The target is an anti-sigma factor antagonist from an unclassified member of the Acidobacteriota, possibly one domain of a longer protein, and the binder is a minibinder of 76 residues.

Target sequence: MRLNSEIKDGIAIVTLSGKLVFDTAVILREEVRKRLDTGIKRFIFNLSGISYCDSAGCGELIDIFSAVGKVAGAVAFLKPTERVHGLWTRIRLTDIFKIFDTMEEAEAFFRH

Starting binder sequence: PESILEALIKLLRRLRREFREFVRENPDPDSEDYKEMKEAIRILRYMIRRFRRNNGGGGSKPSEEEEEELEEFFSV

In silico complex, binder last:
């Protein structure tokens, strides 16, 4: 798994590619910790490049979602693939995660 | 606003109820619907156990009743 991140208007936009699984989820956890340490509390995870997410990957996203929420931050998920979105629908993570089809919608989520 | 753990447990309870209703119709255990529901329950149980292990720092041990409920959830 590879990631790139940038800061735009106080939001960390983290773009991921590859697979989000047990061995690769630590890379995302470390990036989120780094951004939290610098005072960033708002995250957009662009998942358009993630081809596969297993249960360990889902567990890591839940851990991140919780950790960001504890500091009064928020997480938005952008463009999950059909395979990832299908998994999340079956396990009902779509009831918890804020999921958007466009960057504009994801950014608008934070404009309050 | 409920905690993430409470939200996950509510999702598991709902999914187990839906599965029990589905099973009463005597479905083919090899059907895709049956397999998908069992797998969804298994994944959600794993996520709850993982979350409690990684984030269960409340200092509170679940009651025996809560442990029995979770064991039933894991025995599906």

Every structure and every change in binding described here was computed by a structure prediction model, and none was measured in the laboratory.

The first variant carried two mutations, L15V/A40N, and was compared with the starting design. L15, on the binder's helix 1, only grazed the target's R90 and R92, while A40, on helix 2, rested against the target's I91. After L15V/A40N, the binder was predicted to bind more tightly, and the pair was carried forward as the running best. V15 now sat against the target's I91, and N40 kept its own contact with that residue. Nearby, the binder's E36 gained a salt bridge with the target's R90 and L44 gained a contact with I91, although I43 lost its contact there and I4 moved from I62 and I96 to S66. A likely reason is the fuller engagement of I91 and R90, but the mutations were made together and neither can be given the credit.

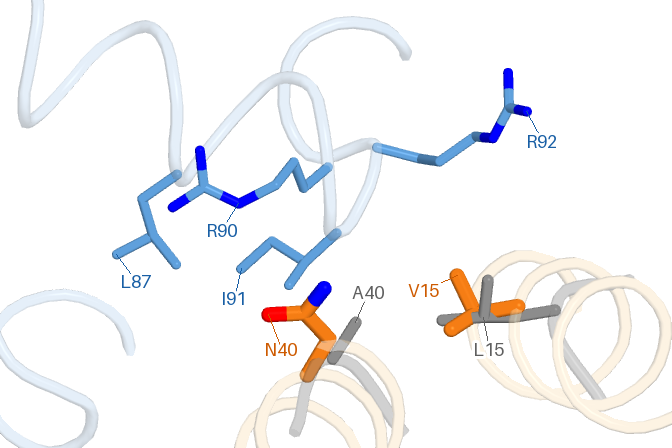
Close-up of the L15V and A40N mutations, with the old side chains in gray, the new ones in orange and the target's L87, R90, I91 and R92 in blue. In every panel, a dashed line is a polar contact in that particular model; the discussion ignores those that don't recur across predictions.

The next variant was R14E, on helix 1. R14 lay between opposite charges on the target: it formed a salt bridge with D95 but also sat close to R92, a residue of its own charge, against which it packed. Judged against the running best, R14E was predicted to confer improved binding to the target, and it was carried forward. E14 still packed against R92 and now formed a salt bridge with it, at the price of lying near the like-charged D95. The neighboring V15 also gained a contact with R92. The prediction probably reflects the exchange of a repulsion at R92 for an attraction, which seems to have outweighed the reverse exchange at D95.

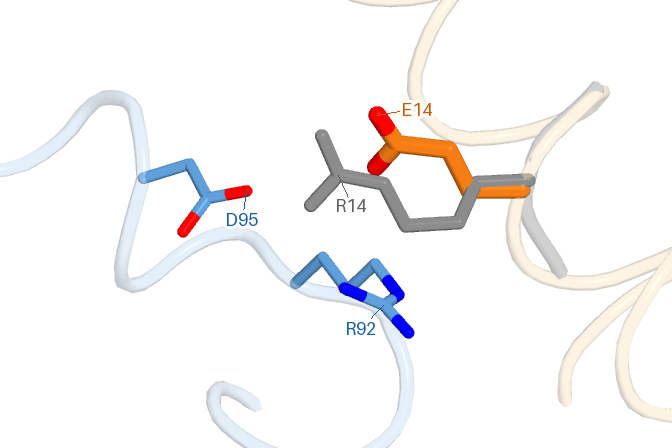
Close-up of the R14E mutation beside the target's R92 and D95.

E18Y changed another helix 1 residue that faced R92. E18 held the target's arginine through a salt bridge. Put simply, E18Y was expected to make this binder stick to the target far less tightly, so E18 was retained. Y18 made no lasting contact with the target at all. Tyrosine carries no negative charge to offer an arginine, and the loss of that attraction is the likeliest explanation.

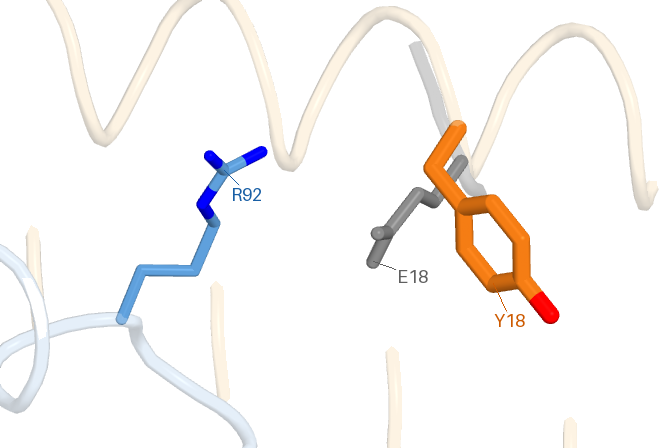
Close-up of the E18Y mutation near the target's R92.

N55Y fell near the end of helix 2, where N55 made a hydrogen bond to the target's K70. After N55Y, the binder was predicted to bind more loosely, and the mutation was dropped. Y55 packed against the target's D63 and its side chain made a hydrogen bond to that residue's backbone, but the bond to K70 was gone. The new contacts apparently did not make up for the lost one, perhaps because the much larger ring fitted less well among these polar groups.

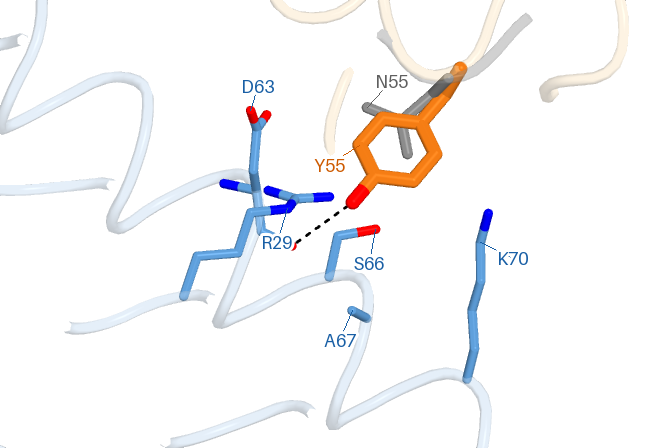
Close-up of the N55Y mutation, with the target's R29, D63, S66, A67 and K70.

Y46H addressed the middle of helix 2, where Y46 packed against the target's S55 and A56. Judged against the running best, Y46H was predicted to confer diminished binding to the target, and Y46 was kept. H46 nevertheless touched the same two residues, so the list of contacts does not explain the result. Histidine is smaller and more polar than tyrosine, and may simply have covered this patch less well.

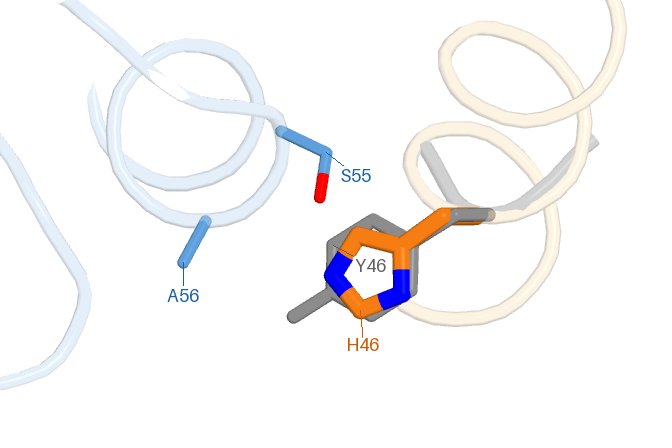
Close-up of the Y46H mutation against the target's S55 and A56.

L11A/Y46D joined a mutation on each helix. L11, on helix 1, packed against the target's R92, L93 and I96, and Y46 again covered S55 and A56. Put simply, L11A/Y46D was expected to make this binder stick to the target just as before, and the running best was left unchanged. A11 kept only R92, and D46 merely grazed S55. Elsewhere, L8 gained I96 and M47 gained I91, while E14 lost its packing on R92, V15 its contact with I91 and R50 its packing on E60. These gains and losses may have balanced, but the pair cannot show what either mutation did alone.

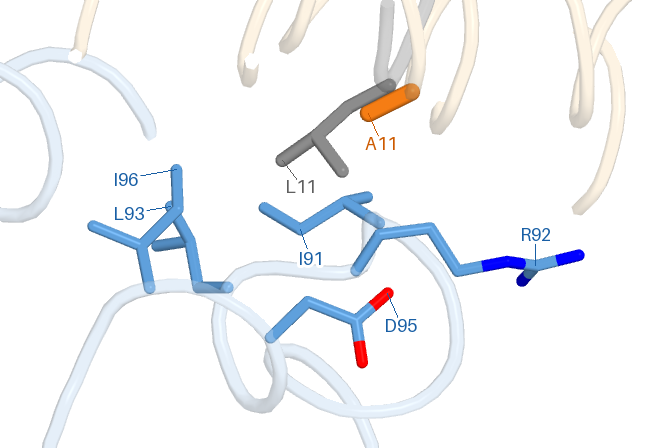
Close-up of the L11A mutation, with the target's I91, R92, L93, D95 and I96.

F51Y added a single hydroxyl group to a ring on helix 2. F51 packed against the target's I62 and S66. After F51Y, the binder was predicted to bind as before, and F51 stayed in the running best. Y51 held both contacts and added a hydrogen bond to S66. That bond may have been offset by the cost of placing a polar group in a partly greasy site.

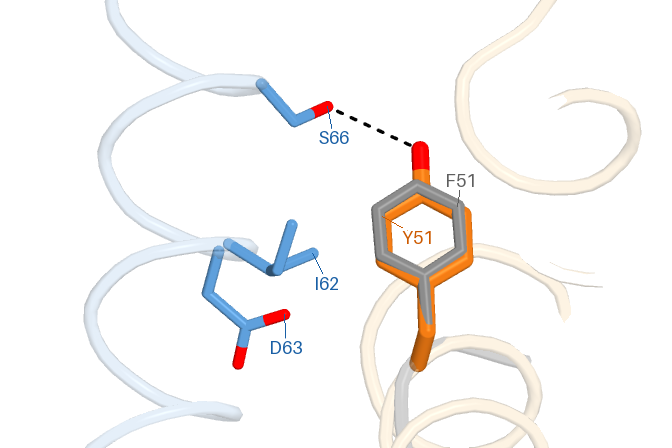
Close-up of the F51Y mutation beside the target's I62, D63 and S66.

Y46M returned to the tyrosine on helix 2 that packed against the target's S55 and A56, this time with a flexible, unbranched side chain. Judged against the running best, Y46M was predicted to confer diminished binding to the target, and it was not adopted. M46 hardly reached S55 and lost A56 altogether. Methionine is hydrophobic but has no flat ring, which may be what these small residues favor.

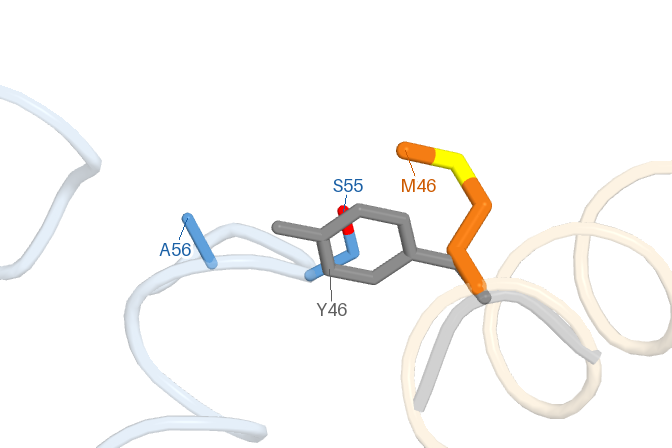
Close-up of the Y46M mutation near the target's S55 and A56.

E36Y altered the start of the interface on helix 2, where E36 both packed against the target's R90 and formed a salt bridge with it. Put simply, E36Y was expected to make this binder stick to the target less tightly, and E36 was retained. Y36 still packed against R90 and made a hydrogen bond to it, but a neutral side chain could not replace the salt bridge. The loss of opposite charge is the probable cause.

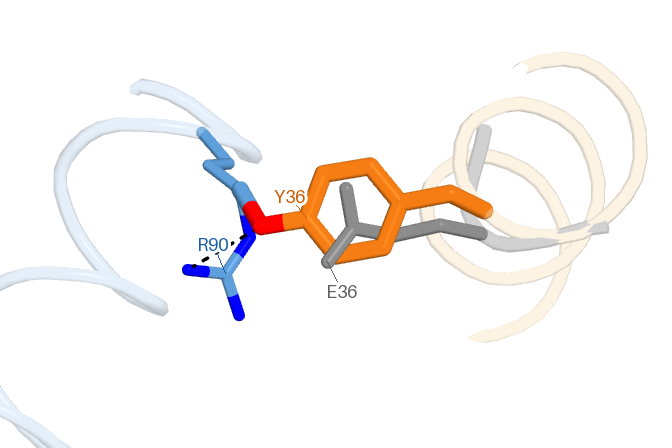
Close-up of the E36Y mutation at the target's R90.

E18Y/Y46F combined the earlier change at position 18 with a new one at position 46. In the running best, E18 formed its salt bridge with the target's R92, and Y46 packed against S55 and A56. After E18Y/Y46F, the binder was predicted to bind far more loosely, and neither mutation was kept. Y18 again found no stable partner, whereas F46 preserved both of the tyrosine's contacts. Since E18Y alone had also been predicted to weaken binding greatly, the missing charge at R92 probably accounts for much of the loss; the effect of Y46F remains unresolved.

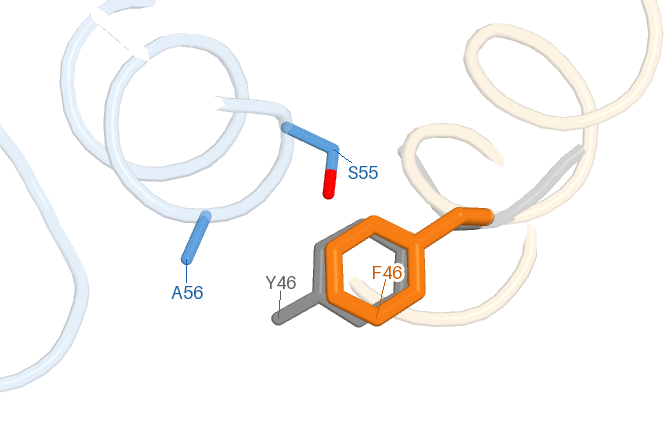
Close-up of the Y46F mutation over the target's S55 and A56.

L44W enlarged a helix 2 leucine that packed against the target's I91. Judged against the running best, L44W was predicted to confer markedly diminished binding to the target, and L44 was kept. The model could not place W44 against the target with any confidence, so there are no new contacts to interpret. Tryptophan is much bulkier than leucine, and the space beside I91 may be too small for it.

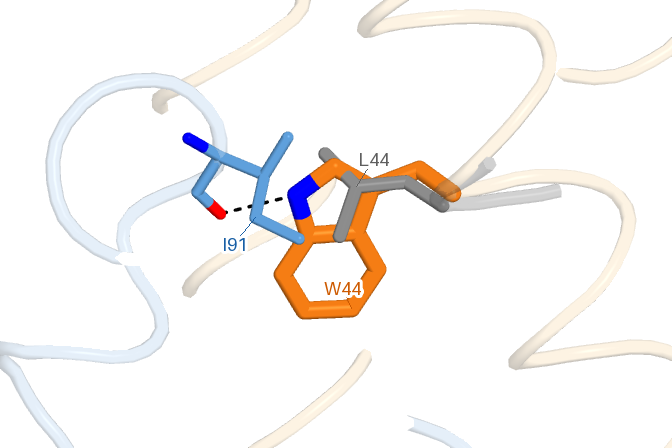
Close-up of the L44W mutation near the target's I91.

I4R/E18S changed both ends of the helix 1 contact surface. I4 packed against the target's F65 and S66, and E18 formed its salt bridge with R92. Put simply, I4R/E18S was expected to make this binder stick to the target far less tightly, and both original residues remained. Neither R4 nor S18 was given a trustworthy position. The pair put a charge where a greasy side chain had met F65 and removed the charge that had met R92. Either could have done harm, and their shares cannot be separated.

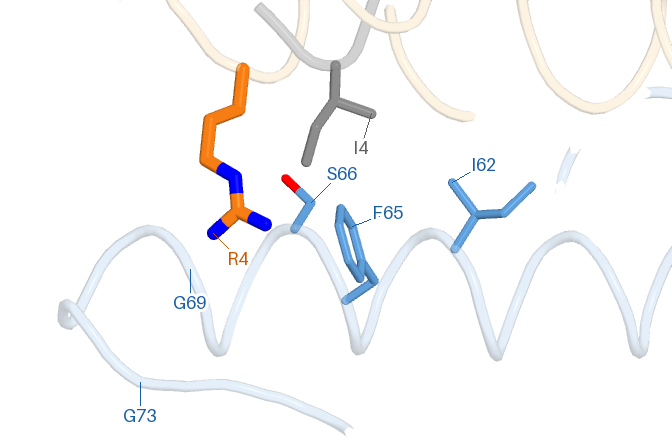
Close-up of the I4R mutation, with the target's I62, F65, S66, G69 and G73.

A7S/R50I again paired the two helices. A7, on helix 1, packed against the target's I96. R50, on helix 2, formed salt bridges with E60 and D63 and packed against G59 and E60, although it also lay near the like-charged R29. After A7S/R50I, the binder was predicted to bind far more loosely, and the running best stood. Both new side chains lacked a reliable placement. Isoleucine cannot answer the negative charges of E60 and D63, which offers a plausible reason, but A7S was present too and its part is unknown.

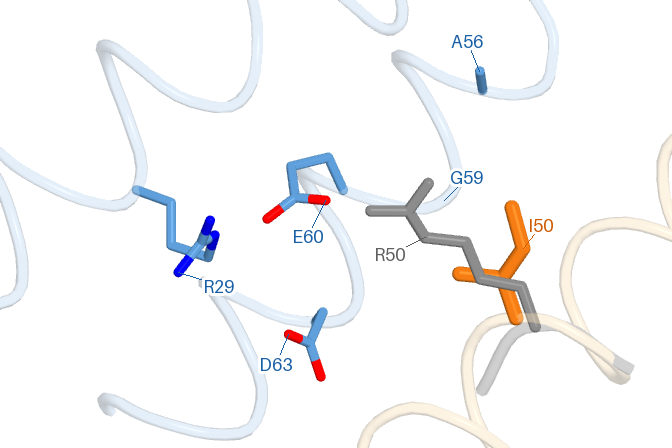
Close-up of the R50I mutation, with the target's R29, A56, G59, E60 and D63.

V15Y/M47I changed one hydrophobic residue on each helix. V15 packed against the target's I91 and R92, and M47 against C58 and L93. Judged against the running best, V15Y/M47I was predicted to confer markedly diminished binding to the target, and it was set aside. Y15 only skimmed R90, and I47 held C58 but lost L93. The disturbance spread along helix 1, where A7 lost I96 and L11 lost both L93 and I96. The large tyrosine may have pushed the helix out of place, but the shorter isoleucine could also have contributed.

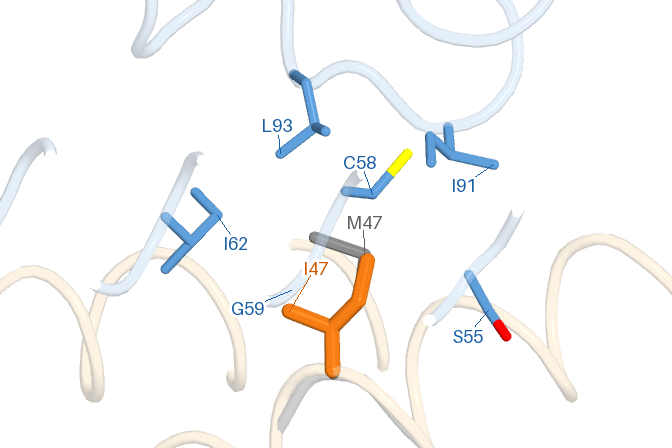
Close-up of the M47I mutation, with the target's S55, C58, G59, I62, I91 and L93.

L11A was then made on its own. L11 packed against the target's R92, L93 and I96. Put simply, L11A was expected to make this binder stick to the target more tightly, and it was carried forward. A11 touched only R92, while I4 gained I62 and L8 gained I96; E14 lost its packing on R92 and V15 its contact with I91. The contacts explain this only in part, though a smaller side chain may have let its neighbors settle better. Beside the even result for L11A/Y46D, it also suggests that Y46D had carried a cost.

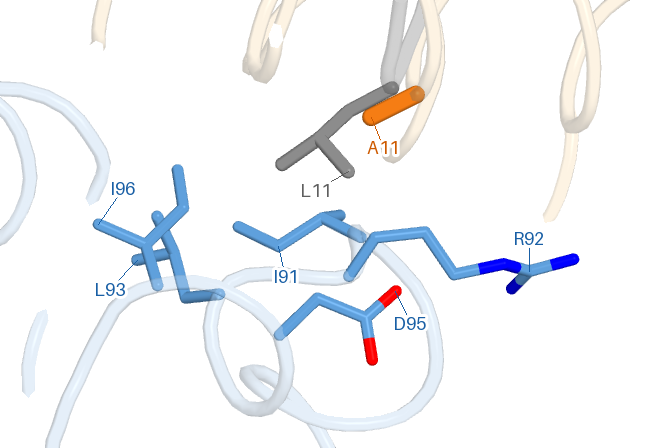
Close-up of the L11A mutation, with the target's I91, R92, L93, D95 and I96.

Y46F/F51M altered two aromatic residues on helix 2. Y46 packed against the target's S55 and A56, and F51 against I62 and S66. After Y46F/F51M, the binder was predicted to bind more loosely, and both original residues were retained. F46 kept its two contacts, but M51 kept I62 and lost S66. L8 also lost I62, and R50 lost both its packing on E60 and its side chain's hydrogen bond to the backbone of A56. The loss of a ring at position 51 may have mattered, though Y46F cannot be excluded.

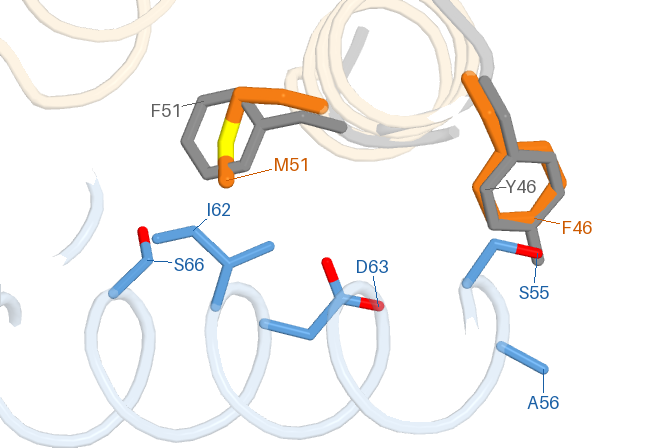
Close-up of the Y46F and F51M mutations, with the target's S55, A56, I62, D63 and S66.

L44F placed a different aromatic side chain at the leucine that packed against the target's I91. Judged against the running best, L44F was predicted to confer markedly diminished binding to the target, and L44 remained. As with tryptophan, the new side chain had no dependable position. Phenylalanine is smaller than tryptophan but still a rigid ring, so the site may be unsuited to aromatic groups in general.

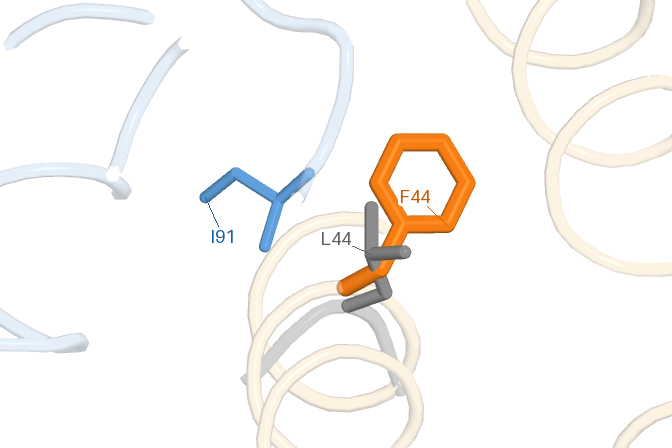
Close-up of the L44F mutation near the target's I91.

G58S lay in the glycine-rich loop after helix 2, where the binder's G58 had no stable contact with the target. Put simply, G58S was expected to make this binder stick to the target just as before, and the glycine was kept. S58 made no stable contact either, which fits a position outside the interface.

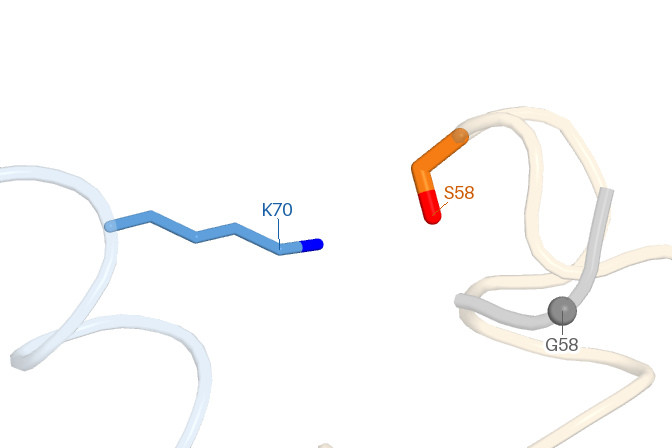
Close-up of the G58S mutation, with the old binder laid onto the new pose and the target's K70 shown.

The best design overall therefore carried L11A/R14E/L15V/A40N, and it was predicted to bind far more tightly than the starting binder.

Final binder sequence: PESILEALIKALREVRREFREFVRENPDPDSEDYKEMKENIRILRYMIRRFRRNNGGGGSKPSEEEEEELEEFFSV

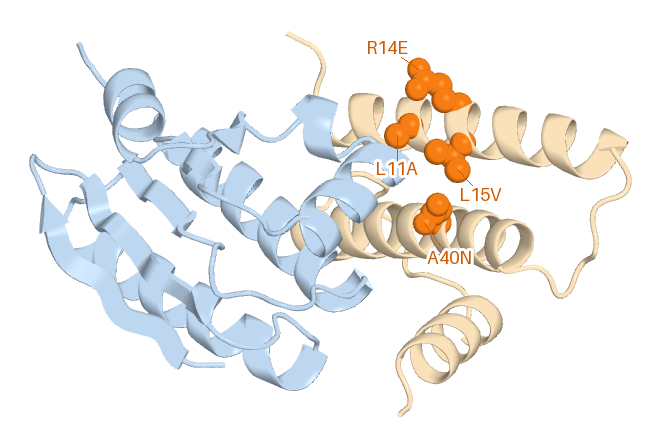
The whole final complex, with the target in pale blue, the binder in pale orange and the side chains that differ from the start as orange spheres.

What this target wants, as far as the predictions show, is a two-helix surface with acids at one end, compact hydrophobic residues in the middle and a basic residue at the other end. The target's R90 and R92 call for negative charge, supplied by the binder's E36, E14 and E18. Tyrosine was predicted to be worse at position 36 and far worse at 18, and replacing arginine with glutamate at 14 was predicted to help. At the opposite end, the target's E60 and D63 suit R50, although its replacement was tested only alongside A7S. N55 was favored over tyrosine, and N54, which was never varied, made a hydrogen bond to D63.

Between these polar ends, the predictions favor side chains of the right size over the largest possible ones. L44 fits beside the target's I91, where both phenylalanine and tryptophan were predicted to be greatly harmful. Alanine was preferred to leucine at position 11 even though it touched less of the target. Valine at 15 arrived together with N40, so their separate merits are unknown. I4, A7 and M47 complete the hydrophobic surface, but each was changed only in company, so their individual importance is less certain.

Position 46 favors tyrosine over histidine and methionine, with aspartate probably costly as well; phenylalanine was never tested alone. Position 51 accepts phenylalanine or tyrosine about equally, while methionine is doubtful. The predictions therefore advise against removing the acids that face R90 and R92, forcing large rings against I91, or judging a mutation only by how much of the target it touches.